# Designing an antibody Fv against a DUF3572 domain-containing protein

A lone tryptophan sits among leucines, valines and arginines on a largely helical surface of the target, a DUF3572 domain-containing protein from Pseudomonadota.

Target sequence: MRDRDSNEDAEALALRALVWTLVEPDRAMRLLSVTGLEPHDLRARASDPTVLSAALGFLENHEPDLIACAESLGVKPEALVRAHAKLDQGEFEA

Starting antibody Fv: VH: QVHLQQSGAELLRPGTSVKMSCKASGYTFTDYYIGWTKQRPGHGLEWIGDIDPEKGTINYNEKFKGKATLTADKSSSTAYMQFSSLTSEDSAIYYCARSPKTYYSANYFIYWGQGTSVTVSS VL: DIILTQDELSNPVTSGESVSISCRSSKSDDDLLDFLLVNWFLQRPGQSPQLLIYLMSIRASGVSDRFSGSGSGTDFTLEISRVKAEDVGVYYCQQPSENSITFGGGTKLEIK

Co-folded model of the target and the binder:
Amino acid sequence: MRDRDSNEDAEALALRALVWTLVEPDRAMRLLSVTGLEPHDLRARASDPTVLSAALGFLENHEPDLIACAESLGVKPEALVRAHAKLDQGEFEA
Amino acid sequence: QVHLQQSGAELLRPGTSVKMSCKASGYTFTDYYIGWTKQRPGHGLEWIGDIDPEKGTINYNEKFKGKATLTADKSSSTAYMQFSSLTSEDSAIYYCARSPKTYYSANYFIYWGQGTSVTVSS
Amino acid sequence: DIILTQDELSNPVTSGESVSISCRSSKSDDDLLDFLLVNWFLQRPGQSPQLLIYLMSIRASGVSDRFSGSGSGTDFTLEISRVKAEDVGVYYCQQPSENSITFGGGTKLEIK
């Protein structure tokens, strides 16, 4: 499915990556621990670019998870890194 | 171009069976699930089940177990749904739709067939 | 065994107005993933359902930015700004469970 490659909207790709992260309980708890997010933050603000950027940053800092996530989503790991960069750049007062 | 072509309308008597088809094109048939939904006039959409065309494994809505039988033919890229023991409550439009196989991507149906109208005369 | 409840719109909507369509899930909000697995479909008269929003807030390809989805806990909302005649139809929310997929009962949008 070519629609899932590196040209996908950064927000959409980040949300798919967040879903992948949350599916496995130990990985989900590591995400919360590393990012300082609380469960209610995820439920209320999952579409917030700062939350999505934190999730991608978590994956980027854990290469085996980054690669596994990219493989599961059908994209190259570089696409996740680019999405992270885009979400960071557009974060404030663009 | 992804396309799902469903078989034509059916007019049937109570107590008989019907088998409808959903022919897929524009993608690798075995890479996606095919899901089926029911829509009666004045009612919403109701999920019947889905099939993995590669493995032949099926998830049924419990309500339709024993009523619906899902199959797929890899060589013709066609999914089938058979309903048995038809009643007037089976009169509906039935849709097939393509679903991603991955757990976290399941349940979003971008590509739908045009629907097969089934009428069971009372 | 999930129930998705959608409220009816009380009256036809005036063209150009904004409208909110609600969906409430009987599923517990204890699961970090459940709130994300919400989709919205539009079925125009005589047509197949069309995916509008998936993963709670992501617009499907080709869907106007007049449509936006949001949610918190077990309450989900589809917002439609500047409603047009082409938006007429029935809107369904959808949420999976482990072994099943549930659609809401639908919310009909009519324009006066």

Nothing here is measured: the structures are predicted, and each outcome reflects how a model rates that variant's interface. Numbering runs sequentially along each chain and follows no antibody scheme.

At the start, heavy-chain Y104 in CDR-H3 rests against that tryptophan, target W20, while CDR-L1 and CDR-L2 cover the surface around target L15, V19 and R43. Each step is made from the best design so far, called the reference, and compared with it.

1. Problem: What does light-chain F35->Y do in CDR-L1? Solution: It is predicted to bind worse, so the reference stays. The phenylalanine lies against target L42, R43 and A46. Tyrosine adds a hydroxyl that may be hard to accommodate among these largely nonpolar contacts, but the variant has no reliable pose to confirm this.

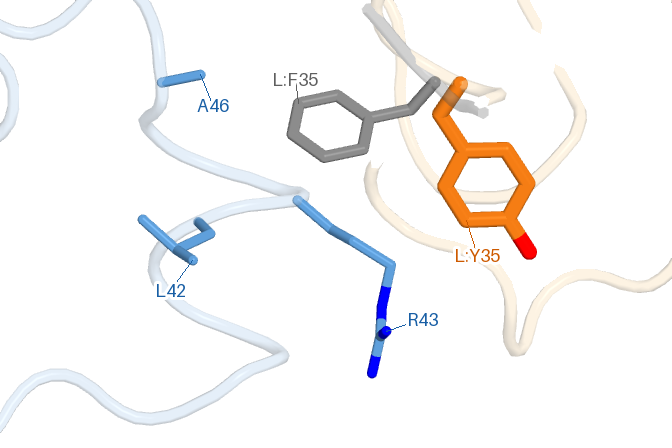
Light-chain F35->Y is overlaid on the earlier pose beside target L42, R43 and A46, with the old side chain gray, the new one orange and the target's residues blue. Throughout, dashed lines are the polar contacts of just the one model drawn; some don't hold up in repeat predictions, and the text doesn't count them.

2. Problem: How does light-chain D30->E/Y54->F fare? Solution: The pair ranks lower and is dropped. In the reference, D30 in CDR-L1 grazes target R43, and framework Y54 grazes target E8 and A12. One swap lengthens an acid and the other removes a hydroxyl. The model cannot place the variant with confidence, and neither swap can be singled out.

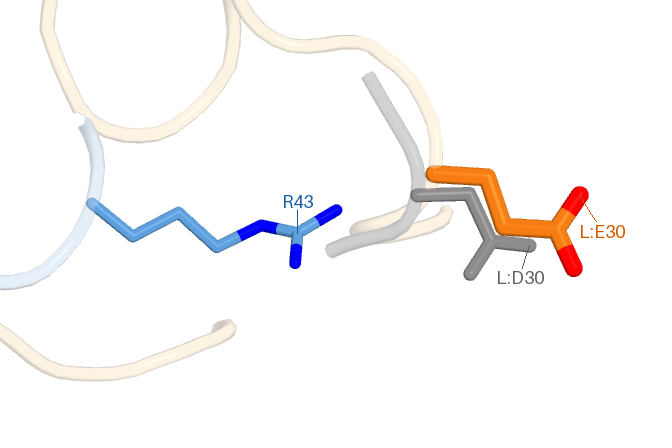
Light-chain D30->E is shown with target R43.

3. Problem: What comes of heavy-chain N107->D/light-chain L33->I? Solution: It comes out ahead in the prediction and becomes the reference. Position 107 in CDR-H3 makes no lasting target contact before or after. In CDR-L1, I33 keeps leucine's contact with target V19 and adds V23. Light-chain L55 trades target L15 for V19, and light-chain I58 loses target E11. Isoleucine, branched nearer the backbone, may fit the valines better, but the new acid could also contribute.

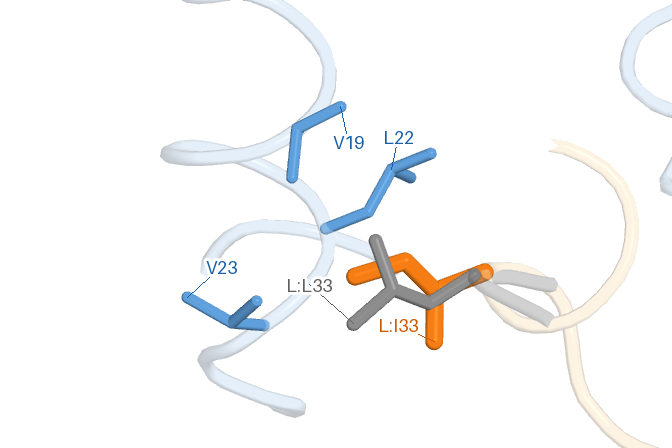
Light-chain L33->I appears beside target V19, L22 and V23.

4. Problem: Where does light-chain D31->S in CDR-L1 lead? Solution: It is expected to reduce affinity and is set aside. The aspartate has no steady partner on the target, whereas serine hydrogen-bonds to target S47. The pose also shifts, so the new bond may come at the expense of the wider fit.

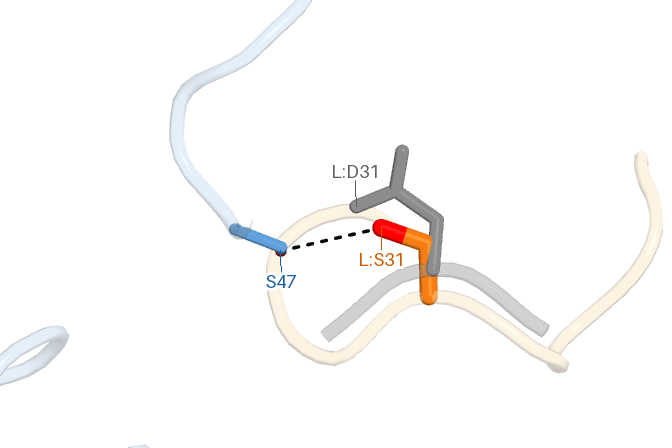
Light-chain D31->S is shown with target S47, the old binder superimposed on the new pose.

5. Problem: What happens with heavy-chain Y103->F/light-chain L55->K? Solution: The variant is far less likely to bind, by the model, and the reference stands. Y103 in CDR-H3 only brushes target V19, while L55 in CDR-L2 sits against it. A charged lysine plausibly suits that nonpolar contact poorly. However, no dependable pose emerges, and the lost tyrosine hydroxyl may matter too.

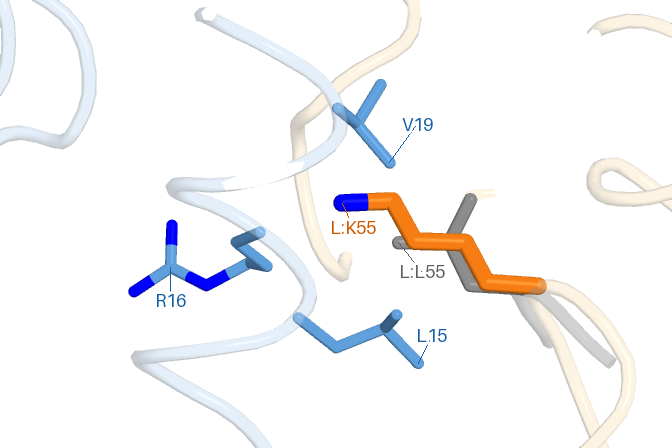
Light-chain L55->K is laid onto the earlier pose near target L15, R16 and V19.

6. Problem: How does heavy-chain A106->K in CDR-H3 compare? Solution: It comes out behind in the prediction and is not kept. Alanine just reaches target R16. With lysine, the antibody adopts a different pose, in which K106 contacts target V23 and E24, forms a backbone-to-backbone hydrogen bond with V23 and makes a salt bridge to E24. These attractive contacts apparently do not repay leaving the earlier arrangement.

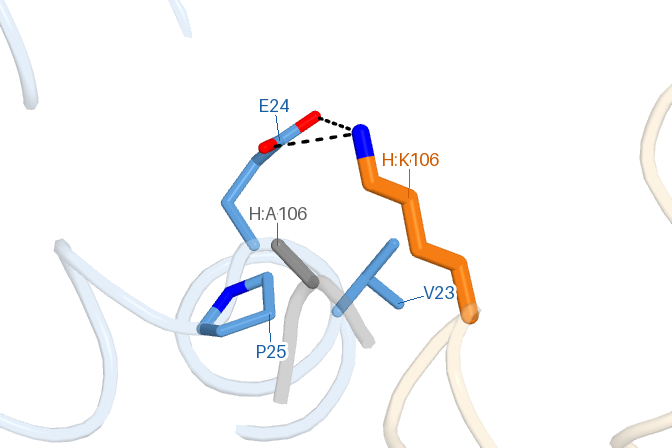
Heavy-chain A106->K is shown with target V23, E24 and P25, the old binder superimposed on the new pose.

7. Problem: What follows from heavy-chain F109->N in CDR-H3? Solution: It is predicted to bind better and is carried forward. Neither residue holds a contact with the target. Elsewhere, light-chain I58 gains target R16 and light-chain L32 loses target L22. Exchanging a bulky ring for a small amide may let the loop settle differently, though the contacts do not establish a cause.

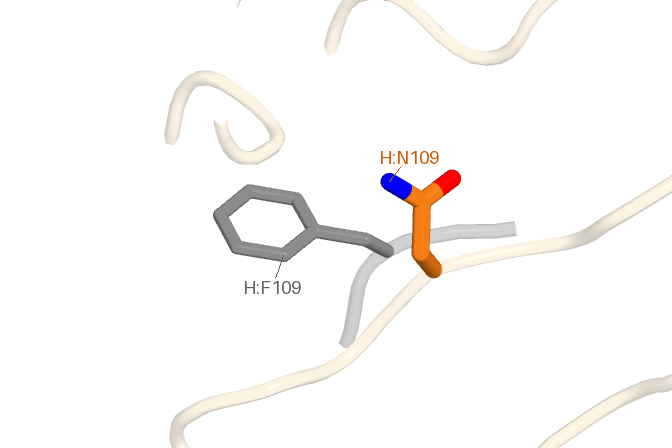
Heavy-chain F109->N is shown with no target residue near enough to draw.

8. Problem: What is the effect of heavy-chain D107->E? Solution: It ranks lower, so aspartate stays. Neither acid engages the target steadily, although nearby heavy-chain S105 gains a backbone hydrogen bond to target R16. The contacts do not explain the decline. Since the charge is unchanged, side-chain length may matter within CDR-H3.

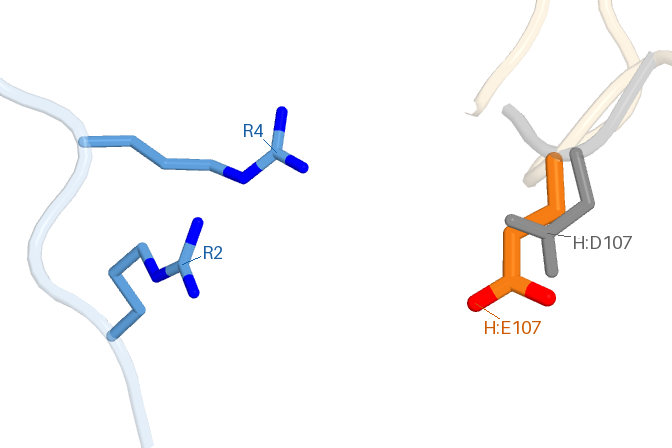
Heavy-chain D107->E appears with target R2 and R4.

9. Problem: How does light-chain I58->M in CDR-L2 turn out? Solution: It is predicted to bind far worse and is discarded. Both side chains lie against target A12, L15 and R16, so the partners alone offer no explanation. Compact, branched isoleucine may fit this helix face more snugly than flexible methionine.

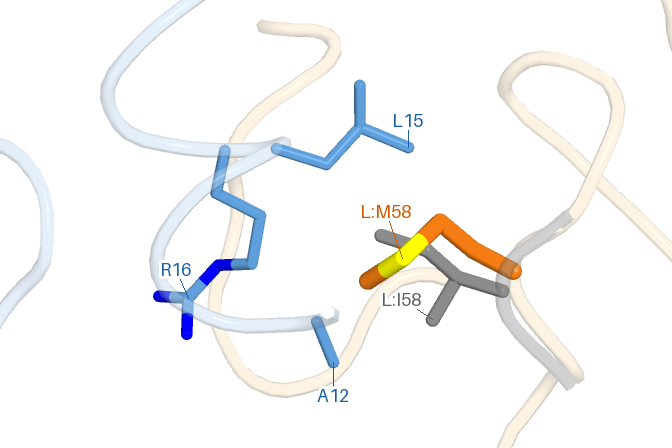
Light-chain I58->M is shown against target A12, L15 and R16.

10. Problem: What does heavy-chain Y104->L/S105->N do in CDR-H3? Solution: It ranks far lower, leaving the reference unchanged. Y104 nestles among target R16, V19, W20, S72 and L73, with a backbone hydrogen bond to R16. In the shifted pose, leucine merely skims target S72, while position 105 grazes R16 as before. Packing is also lost between light-chain D29 and target R43, and between light-chain L55 and target V19. Removing the ring is a plausible cause, but this step cannot separate the swaps.

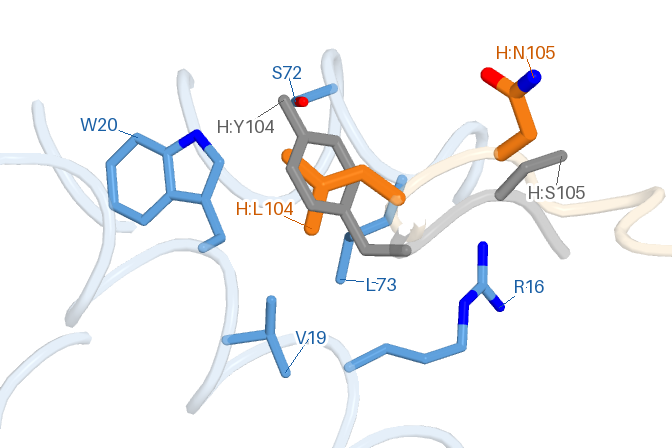
Heavy-chain Y104->L/S105->N appears with target R16, V19, W20, S72 and L73.

11. Problem: Where does light-chain L32->I in CDR-L1 land? Solution: It ranks about the same, and the reference keeps leucine. Isoleucine retains the contact with target P39 and adds target R43, while light-chain D29 stops packing against R43. The gain and loss may offset each other.

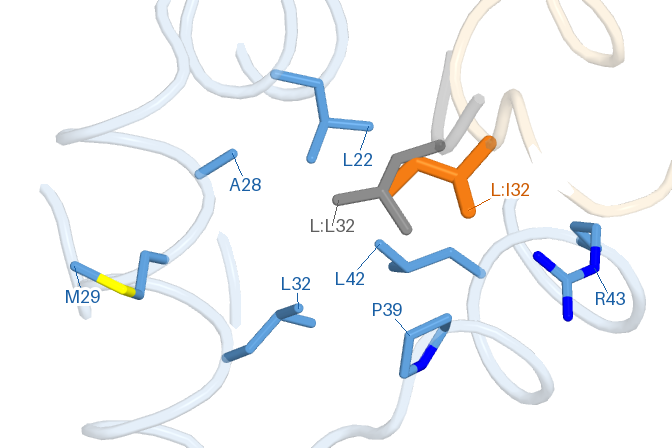
Light-chain L32->I is shown among target residues including L22, P39, L42 and R43.

12. Problem: What happens with heavy-chain Y104->L alone? Solution: It is expected to reduce affinity greatly, and tyrosine stays. Leucine keeps the backbone bond to target R16 and still meets R16, V19, W20 and L73. It loses target S72, and light-chain D29 loses its packing with target R43. The broad aromatic side chain probably fills this site in a way leucine cannot, which could also account for step 10.

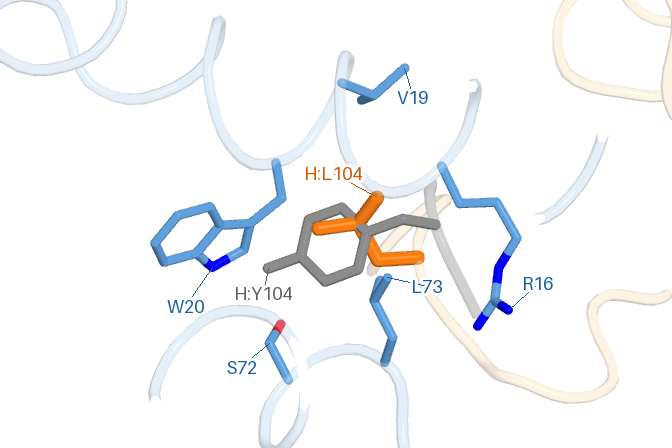
Heavy-chain Y104->L is shown beside target R16, V19, W20, S72 and L73.

13. Problem: How does heavy-chain Y103->F/light-chain L55->F fare? Solution: It comes out far behind in the prediction and is dropped. In the reference, Y103 lightly touches target V19, and L55 rests on target R16 and V19. The variant's pose is too uncertain to interpret. Phenylalanine may be too bulky at position 55, but step 5 shares Y103->F, so the missing hydroxyl could explain both results.

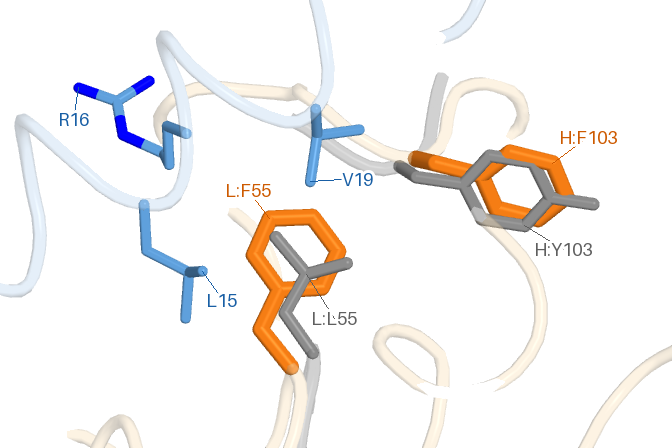
Heavy-chain Y103->F/light-chain L55->F appears with target L15, R16 and V19.

14. Problem: What comes of heavy-chain Y104->L/S105->D? Solution: It is less likely to bind, by the model, and is not adopted. The pose shifts, taking position 104 from the site around target W20 to target S33, and position 105 loses its faint contact with target R16. Light-chain I33 also lets go of target V19, and light-chain I58 of target L15. This again fits an anchoring role for tyrosine, though the contacts do not show why the decline is smaller than with leucine alone.

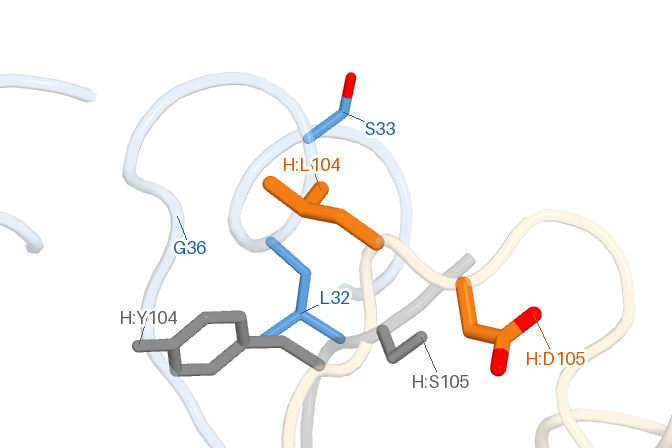
Heavy-chain Y104->L/S105->D is shown with target L32, S33 and G36, the old binder superimposed on the new pose.

15. Problem: What is the effect of heavy-chain T57->D/light-chain P96->T? Solution: The pair is expected to enhance affinity and becomes the reference. Neither position 57 in CDR-H2 nor position 96 in CDR-L3 makes a stable target contact, before or after. Added negative charge or a backbone freed from proline might help indirectly, but the credit cannot be assigned.

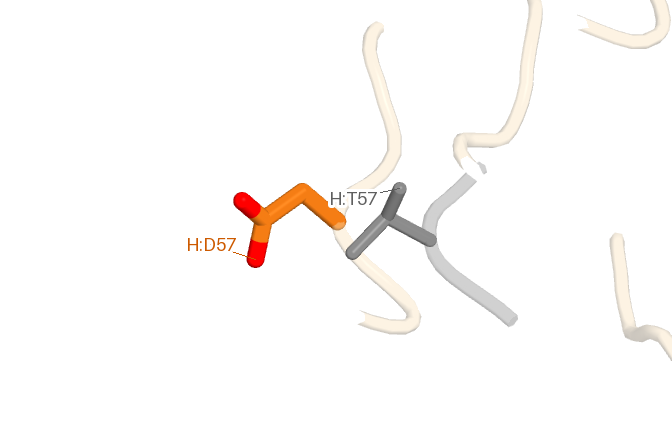
Heavy-chain T57->D is shown with no target residue close enough to include.

16. Problem: How does light-chain D29->Y/F35->W in CDR-L1 compare? Solution: It is predicted to bind worse, so the reference holds. Both positions still press against target R43, but position 29 loses its backbone hydrogen bond to it. That loss, the removal of an acid beside arginine, or crowding by larger rings could each be responsible.

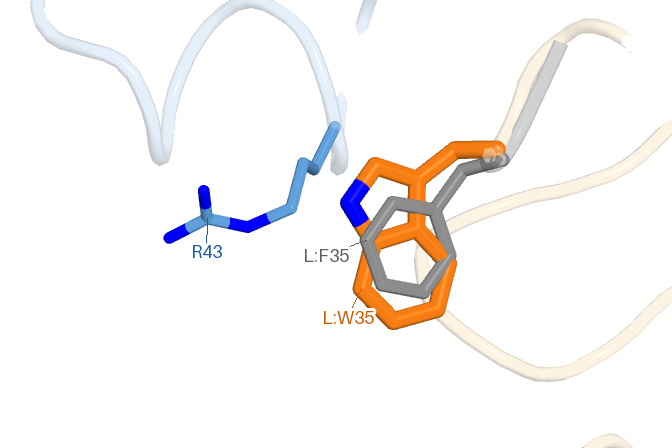
Light-chain F35->W appears beside target R43.

The best design is the reference from step 15, which is predicted to bind far better than the start and has a confidently modelled interface. It carries heavy-chain T57->D/N107->D/F109->N and light-chain L33->I/P96->T.

Final design: VH: QVHLQQSGAELLRPGTSVKMSCKASGYTFTDYYIGWTKQRPGHGLEWIGDIDPEKGDINYNEKFKGKATLTADKSSSTAYMQFSSLTSEDSAIYYCARSPKTYYSADYNIYWGQGTSVTVSS VL: DIILTQDELSNPVTSGESVSISCRSSKSDDDLIDFLLVNWFLQRPGQSPQLLIYLMSIRASGVSDRFSGSGSGTDFTLEISRVKAEDVGVYYCQQTSENSITFGGGTKLEIK

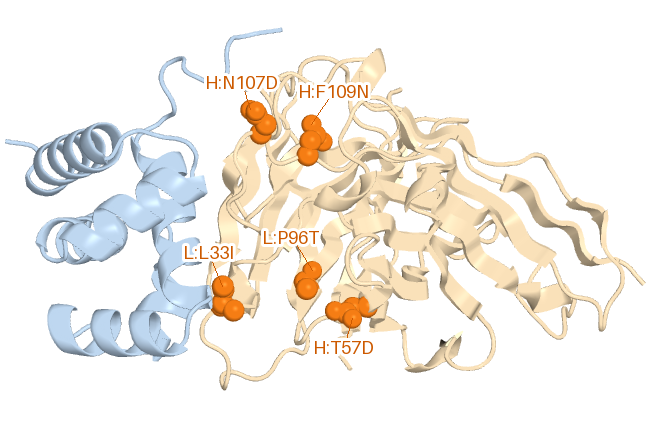
The whole final complex is shown with the target pale blue, the binder pale orange and the side chains that differ from the start as orange spheres.

What does this target want from a binder? The predictions favor tyrosine at heavy-chain 104, set among target R16, V19, W20, S72 and L73. Alongside it they favor branched nonpolar side chains, most clearly light-chain I58 against target A12, L15 and R16. Light-chain I33, light-chain L55 and heavy-chain Y103 gather around target V19, although their support comes only from paired swaps. Light-chain 32 accepts leucine or isoleucine against target P39.

Around target R43, the favored design keeps light-chain D29 and F35. Its light-chain framework joins in, with S72 and G73 hydrogen-bonding to the backbone of target A44 and R43, respectively. Away from direct contact, the predictions prefer asparagine to phenylalanine at heavy-chain 109, and aspartate to glutamate at heavy-chain 107.

The predictions argue against leucine at heavy-chain 104, methionine at light-chain 58, tyrosine at light-chain 35, and swaps that gain a polar contact while displacing the overall pose.